Target, a replicative helicase inhibitor G39P N-terminal domain-containing protein from Turicibacter: MTQLEFTKGMTILSVTYPKFEVDQTTMEVWYSFFEDIRADVFIAAVKSYVRNSKFAPTVNELLSHCEESKVIILNDTLKLMYQQGYFHQGVDDNQAHRNYEKANQWIQYGTEPDWLKDDMRSYRRAQLNQQGQLKLT

Starting binder, a nanobody numbered sequentially along its chain: EVQLQESGGGLVQAGGSLRLSCAASGRGFILLIIGWFRQAPGKEREFVAEINSFGSSTYYADSVKGRFTISRDNAKNTVYLQMNSLKPEDTAVYYCAALDLLRGDYVYWGQGTQVTVSS

A model of the two together, with the target as the first chain:
């Protein structure tokens, strides 16, 4: 995730929690803990935390919400992979396990595998065309 | 919620230098992305420079690249525009502005400071 995307999440926290004050050191140190997390995971975690908590998060609390958001996104990704045939006829149990591990690695580390990236792009484009929409957000 | 005040404008000869200051008051300066804009008489307001909240990325209009430097001092809640090798074409009212990241647009504006470059 870029510094801009991280700053957006921190701005949501600052607006939501009056006592959540940050300085330059806080921004730099917190970014070092979150920089490898996908922006969509981080923003979802910030919003989930805000909905469920009266007080501003610690780094650990927000990291835990990031892990929860990764599980949800992983489950959604696996559902799409089932629809694309990654776990059906012509895919043995060993290949299915490897496909699961690669999807999990993508969600954990934010880098889509090339083979999965192309299939997921094609699936998303087909869904958008069926719904008459041109963008995912 | 954020108030911005420019200072440091004035009259300067071509080839000279000025440093503009943008003092921010209010909460959350460290989260702000600050830009400088300028408006010459009879022209539209144009982008000059921008600095991110971390101070790690800067962007410049092509017309000022290499001559102007944007910087920030987070201890003083201030952003600077160092303007070197000034030209008569740099004559304008200079505004600092803050980007509202949630709206995706520059929303908070200072009153402006006049810069006049004589030939």
């Amino acid at each position: 995730m870029t510094q801009l995307e991280f700053t957006k999440g921190m701005t949501i926290l600052s607006v939501t929690y009056p006592k959540f004050e940050v300085d330059q050191t806080t921004m730099e140190v917190w970014y070092s803990f979150f920089e490898d997390i996908r922006a969509d995971v981080f923003i979802a975690a910030v919003k989930s935390y805000v909905r469920n908590s009266k007080f501003a998060p610690t780094v650990n609390e927000l990291l835990s919400h990031c892990e929860e958001s990764k599980v949800i996104i992983l489950n959604d990704t696996l559902k799409l992979m089932y629809q694309q045939g990654y776990f059906h006829q012509g895919v043995d149990d060993n290949q299915a396990h490897r496909n699961y591990e690669k999807a999990n690695q993508w969600i954990q580390y934010g880098t889509e595998p090339d083979w999965l990236k192309d299939d997921m792009r094609s699936y998303r484009r087909a869904q958008l065309n069926q719904q008459g929409q041109l963008k995912l957000t | 919620e954020v108030q911005l005040q420019e200072s440091g404008g004035g009259l300067v000869q071509a080839g000279g230098s000025l440093r503009l200051s943008c003092a921010a008051s209010g909460r959350g300066f460290i989260l702000l992305i600050i830009g400088w804009f300028r408006q010459a008489p009879g022209k539209e307001r144009e982008f000059v420079a921008e600095i991110n909240s971390f101070g790690s990325s800067t962007y410049y209009a092509d017309s000022v690249k290499g001559r102007f430097t944007i910087s920030r001092d987070n201890a003083k809640n201030t952003v600077y525009l160092q303007m070197n090798s000034l030209k008569p074409e740099d004559t304008a009212v200079y505004y600092c502005a803050a980007l509202d990241l949630l709206r995706g647009d520059y929303v908070y504006w200072g009153q402006g400071t006049q810069v006049t470059v004589s030939s």

The site spans the target's helical residues from Q3 to S14, a loop from Y17 to D23, and further helical residues from Q24 to Y31. Every structure and outcome here reflects a model's prediction rather than a laboratory measurement. Each mutant is built on and compared with the current lead, initially the starting binder. Substitutions are always in the binder.

## R27Y/N52R

Q: In CDR1, R27 hydrogen-bonds to target S14 and the backbone of S14, Y17, P18 and F20. In CDR2, N52 hydrogen-bonds to target Q3. Is R27Y/N52R predicted to strengthen binding?

A: No, predicted binding gets weaker, and the model cannot place the binder reliably. Tyrosine probably cannot replace arginine's spread of hydrogen-bond donors, but either substitution could be responsible.

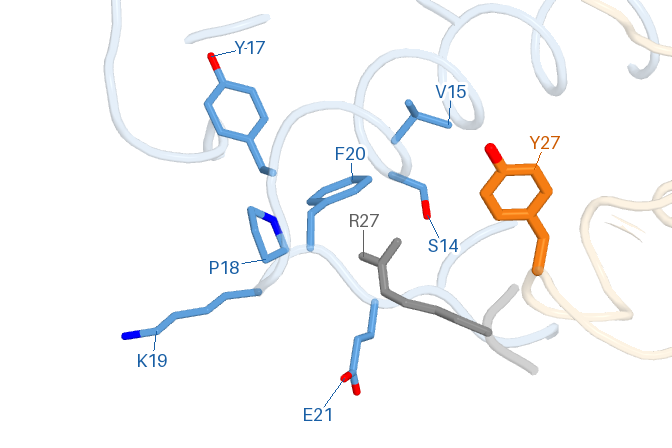
R27Y near target S14, Y17, P18 and F20, with the old side chain gray, the new one orange and target residues blue. In every panel, a dashed line is a polar contact in that particular model; some don't hold up in repeat predictions, and the text doesn't count them.

## S53N

Q: S53 in CDR2 hydrogen-bonds to target T7. What is the predicted outcome of S53N?

A: Improved binding in the model. Asparagine keeps the bond and also rests against T7, suggesting that its extra reach fills a gap. Binder I33 gains contact with target L4. This becomes the current lead.

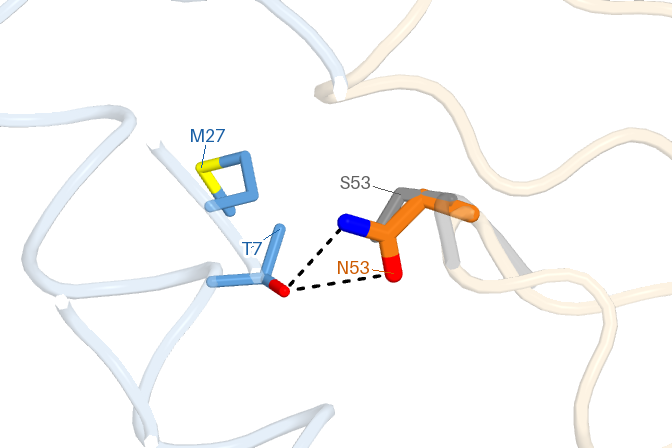
S53N with target T7 and M27.

## S56T

Q: S56 in CDR2 hydrogen-bonds to target Q3. Is the S56T mutant expected to bind more strongly than the current lead?

A: No, about equally. Threonine keeps the hydroxyl and the bond, while binder R27 loses its bond to the target's S14 backbone. The lead is unchanged.

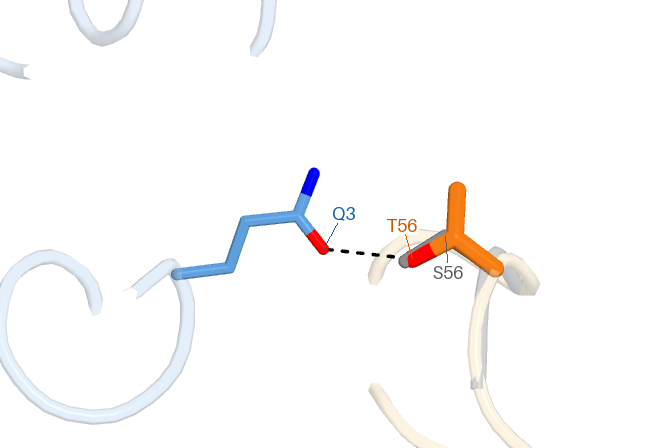
S56T beside target Q3.

## L31I

Q: L31 in CDR1 lies against target M10, V22 and M27. How does L31I affect modelled binding?

A: Unfavourably, by a large margin. Isoleucine keeps M27 but trades M10 and V22 for T11, and binder R27 loses its bond to the target's F20 backbone. Branching nearer the backbone probably suits this hydrophobic patch poorly.

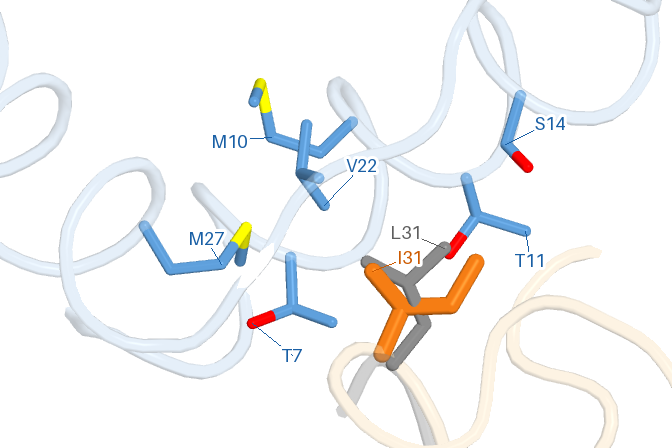
L31I among target M10, T11, V22 and M27.

## L101Y

Q: L101 in CDR3 touches target L4 and T7. Does L101Y weaken or strengthen predicted binding?

A: It weakens it greatly, even though tyrosine adds contact with target K8 and T11. The ring may be too bulky to sit comfortably against this helix.

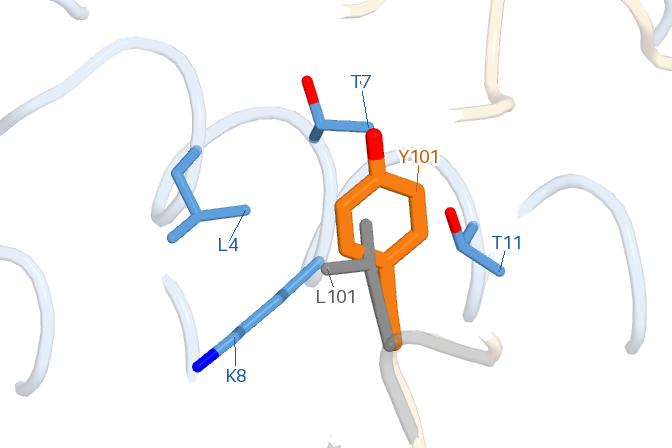
L101Y with target L4, T7, K8 and T11.

## L101V

Q: Does L101V, replacing the same leucine against target L4 and T7, strengthen computed binding?

A: Yes, it does. Valine meets target L4, T7, K8 and T11, while binder I33 loses target L4. Tyrosine reaches the same residues, so the likely difference is that compact valine does so without crowding. This becomes the current lead.

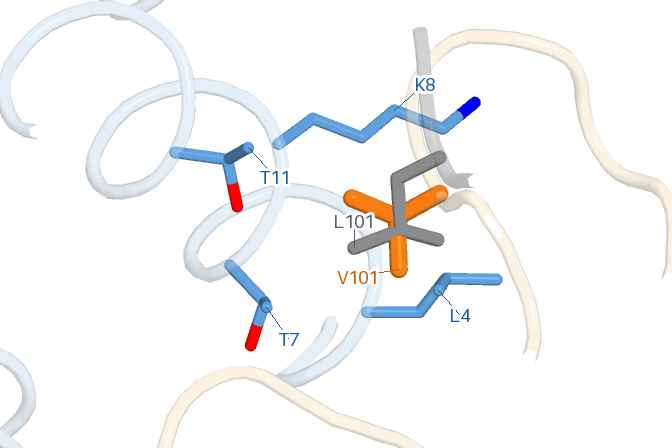
L101V with target L4, T7, K8 and T11.

## L32Y/S56T

Q: L32 in CDR1 has no consistent target contact, and S56 hydrogen-bonds to target Q3. What outcome is predicted for L32Y/S56T?

A: Improved binding in the model. Y32 has no consistent contact either, and T56 keeps the bond. Binder R27 gains a bond to the target's Y17 backbone, and framework N74 switches from hydrogen bonding to packing with target Q24. S56T alone was neutral earlier, hinting at an indirect effect of Y32, but that is untested. Both are carried forward in the new lead.

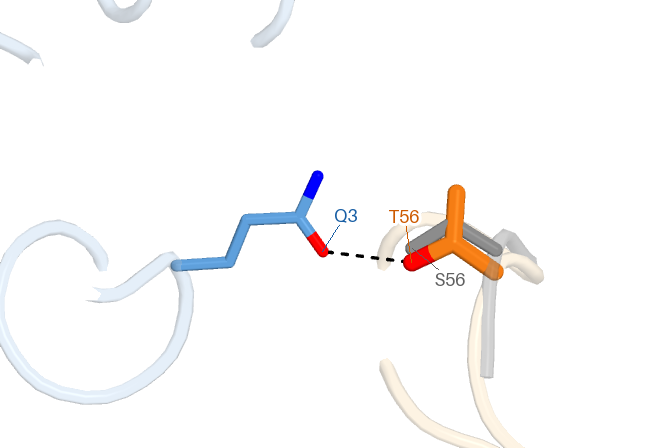
S56T beside target Q3.

## N52I

Q: N52 hydrogen-bonds to target Q3. Is the N52I mutant a stronger predicted binder than the current lead?

A: No, equivalent. Isoleucine only grazes Q3, so the bond seems dispensable, perhaps because binder T56 also supplies one. The lead keeps N52.

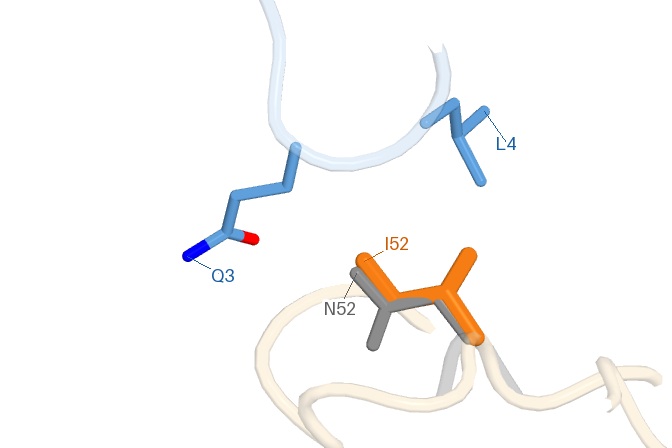
N52I near target Q3 and L4.

## L31I on the current lead

Q: L31 still meets target M10, V22 and M27. What is the computed effect of L31I now?

A: Unfavourable: predicted binding suffers. Isoleucine leaves that patch for target T11, again suggesting that shape matters as well as hydrophobicity.

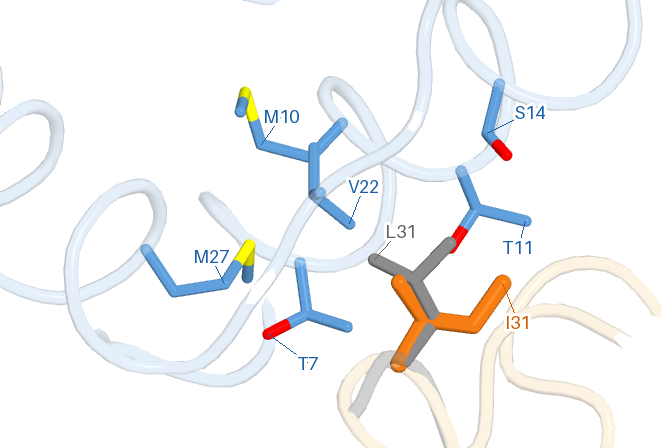
L31I among target M10, T11, V22 and M27.

## I30V

Q: I30 in CDR1 rests on target V22, D23, Q24 and M27. Does I30V weaken or strengthen modelled binding?

A: Neither; it holds steady. Valine keeps the same neighbours, so isoleucine's extra carbon appears to add little. The lead keeps I30.

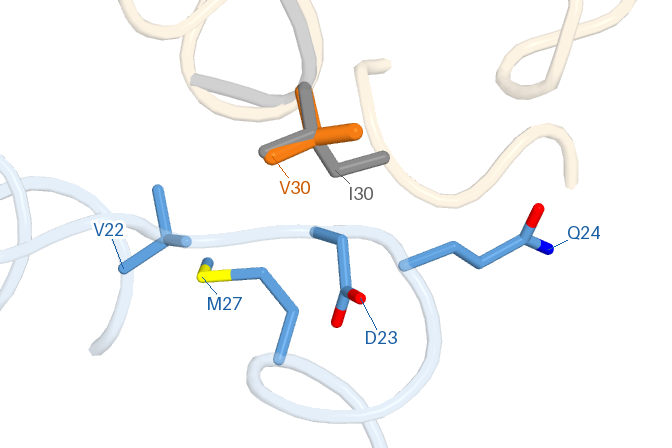
I30V with target V22, D23, Q24 and M27.

## N52R/F54L

Q: N52 hydrogen-bonds to target Q3, while F54 in CDR2 lies against target Q3, F6, M27, E28 and Y31. Is N52R/F54L expected to strengthen binding?

A: No, predicted binding gets weaker. Arginine merely brushes target L4, leucine retains only Q3 and M27, and binder N74 returns to hydrogen bonding with target Q24. Losing the ring beside aromatic F6 and Y31 is a plausible cause, though arginine may contribute.

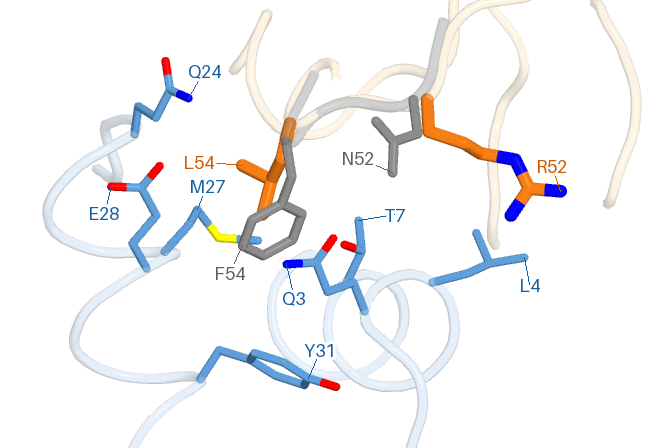
N52R/F54L near target Q3, L4, M27, E28 and Y31.

## L31V/V101L

Q: L31 meets target M10, V22 and M27, and V101 meets target L4, T7, K8 and T11. What is the modelled outcome of L31V/V101L?

A: Severely impaired binding. V31 only skims target T7, T11 and V22, and L101 loses K8 and T11. Hydrogen bonds from binder R27 to target S14 and binder N52 to target Q3 also disappear. Both positions seem to fit less well, but their shares cannot be separated here.

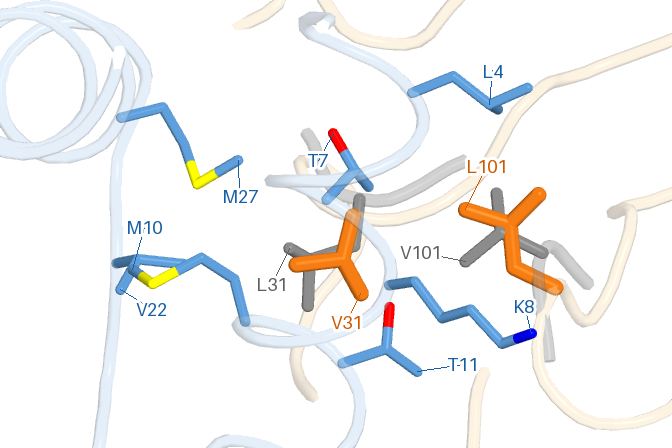
L31V/V101L with target L4, T7, K8, M10, T11, V22 and M27.

## L102E

Q: L102 in CDR3 contacts target K8, T11 and I12. Is the L102E mutant predicted to bind more strongly than the current lead?

A: No, more weakly. Glutamate keeps K8 and T11 but loses I12, and no salt bridge to K8 appears. Hydrophobic contact probably counts for more here than opposite charge.

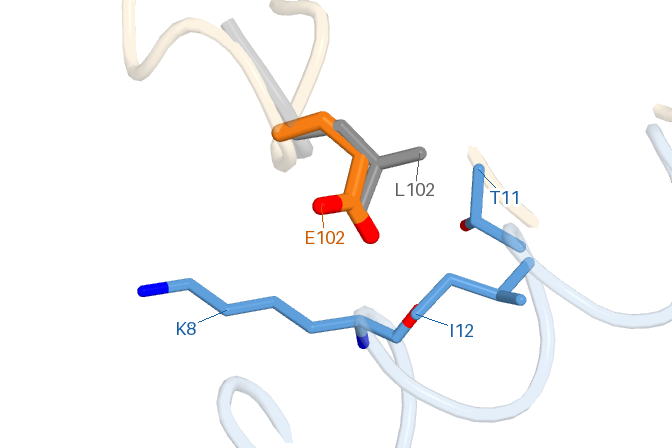
L102E with target K8, T11 and I12.

## N53Q

Q: N53 both hydrogen-bonds to and leans on target T7. How does N53Q affect computed binding?

A: Unfavourably. Glutamine stays in contact but loses the bond, probably because its longer chain carries the amide out of position.

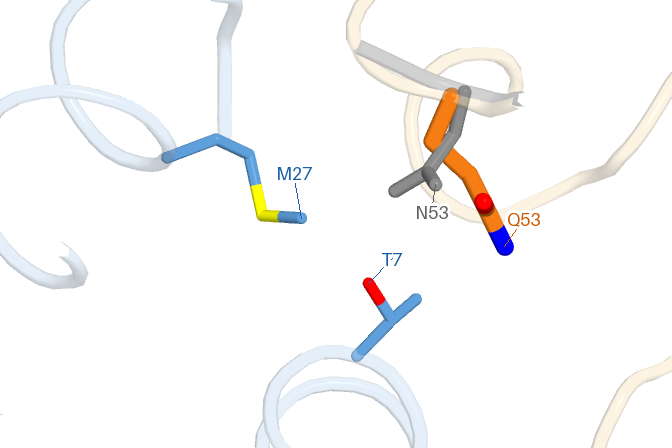
N53Q with target T7 and M27.

## V101L

Q: V101 sits against target L4, T7, K8 and T11. Does V101L alone weaken or strengthen predicted binding?

A: It weakens it. Leucine loses T11, consistent with a preference for a compact side chain. The drop is smaller than with L31V/V101L, suggesting that L31V adds a cost of its own.

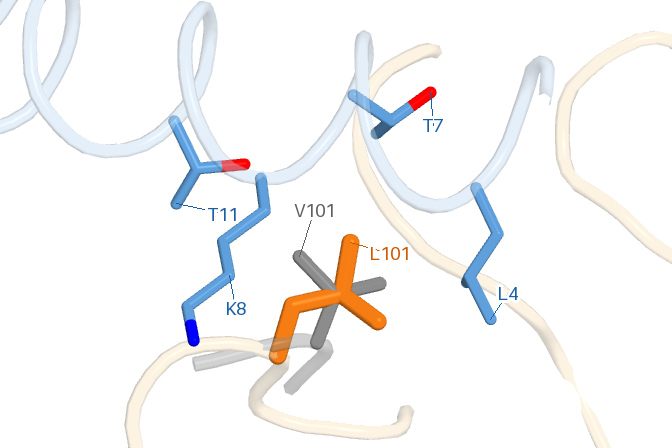
V101L with target L4, T7, K8 and T11.

## L31I/L102P

Q: L31 contacts target M10, V22 and M27, and L102 contacts target K8, T11 and I12. Does L31I/L102P strengthen modelled binding?

A: No, it becomes much weaker. I31 makes only glancing contacts, P102 keeps just T11, and binder V101 loses target T11. This is a larger drop than L31I alone, so proline probably adds harm through its short reach or constrained backbone.

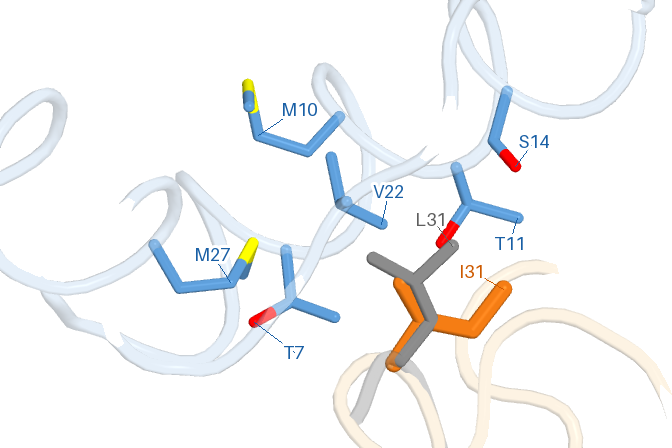
L31I among target T7, M10, T11, S14, V22 and M27.

## I30F/L102V

Q: I30 touches target V22, D23, Q24 and M27, and L102 touches target K8, T11 and I12. What outcome is expected for I30F/L102V?

A: Impaired binding in the model. F30 loses V22 and M27, V102 loses I12, and binder V101 loses target T11. The ring may be too large and the valine too short, but neither is tested alone.

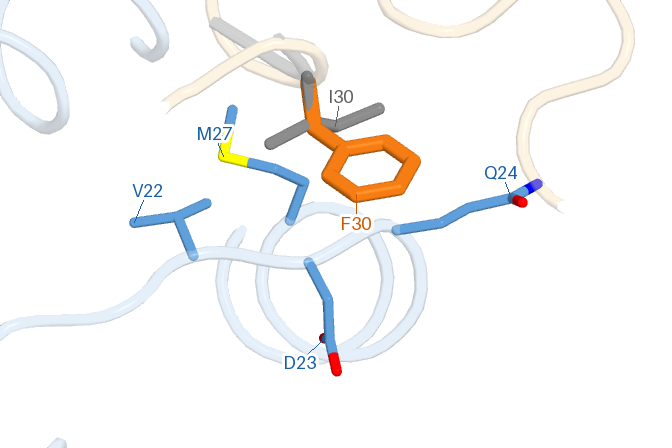
I30F with target V22, D23, Q24 and M27.

## The final design

The best design carries L32Y/S53N/S56T/L101V. It has a confidently modelled interface and is predicted to bind far better than the starting binder.

Final sequence: EVQLQESGGGLVQAGGSLRLSCAASGRGFILYIIGWFRQAPGKEREFVAEINNFGTSTYYADSVKGRFTISRDNAKNTVYLQMNSLKPEDTAVYYCAALDVLRGDYVYWGQGTQVTVSS

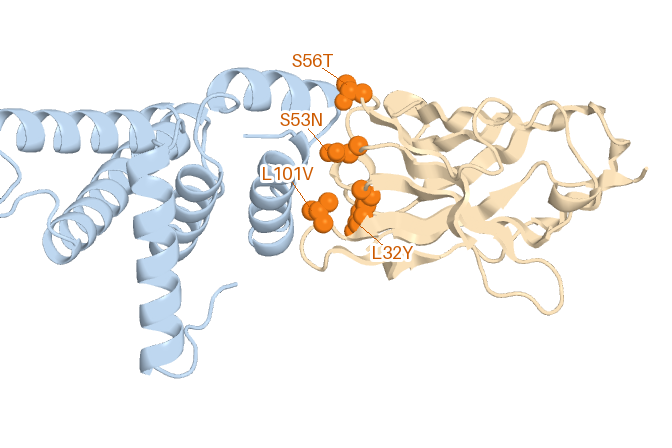
The final complex, with the target pale blue, the binder pale orange and the substituted side chains as orange spheres.

## What this target wants

The predictions favor a hydrophobic centre with well-placed polar contacts around it. Leucine at binder position 31 fits target M10, V22 and M27, with isoleucine or valine alongside at 30. Along the target's first helix, they favor compact valine at 101, leucine at 102 to reach I12, and asparagine at 53 to bond with T7.

Binder R27 holds the target's loop backbone and F54 covers the patch around target F6 and Y31. Both look worth keeping, although each is replaced only together with N52R. Binder position 52 tolerates isoleucine, and 56 accepts serine or threonine. Y32 is favored in combination with T56, for reasons its contacts do not explain.

The predictions argue against isoleucine or valine at 31, larger side chains at 101, glutamine at 53, and glutamate or proline at 102. Touching more of the target does not by itself improve predicted binding; fit appears to matter more.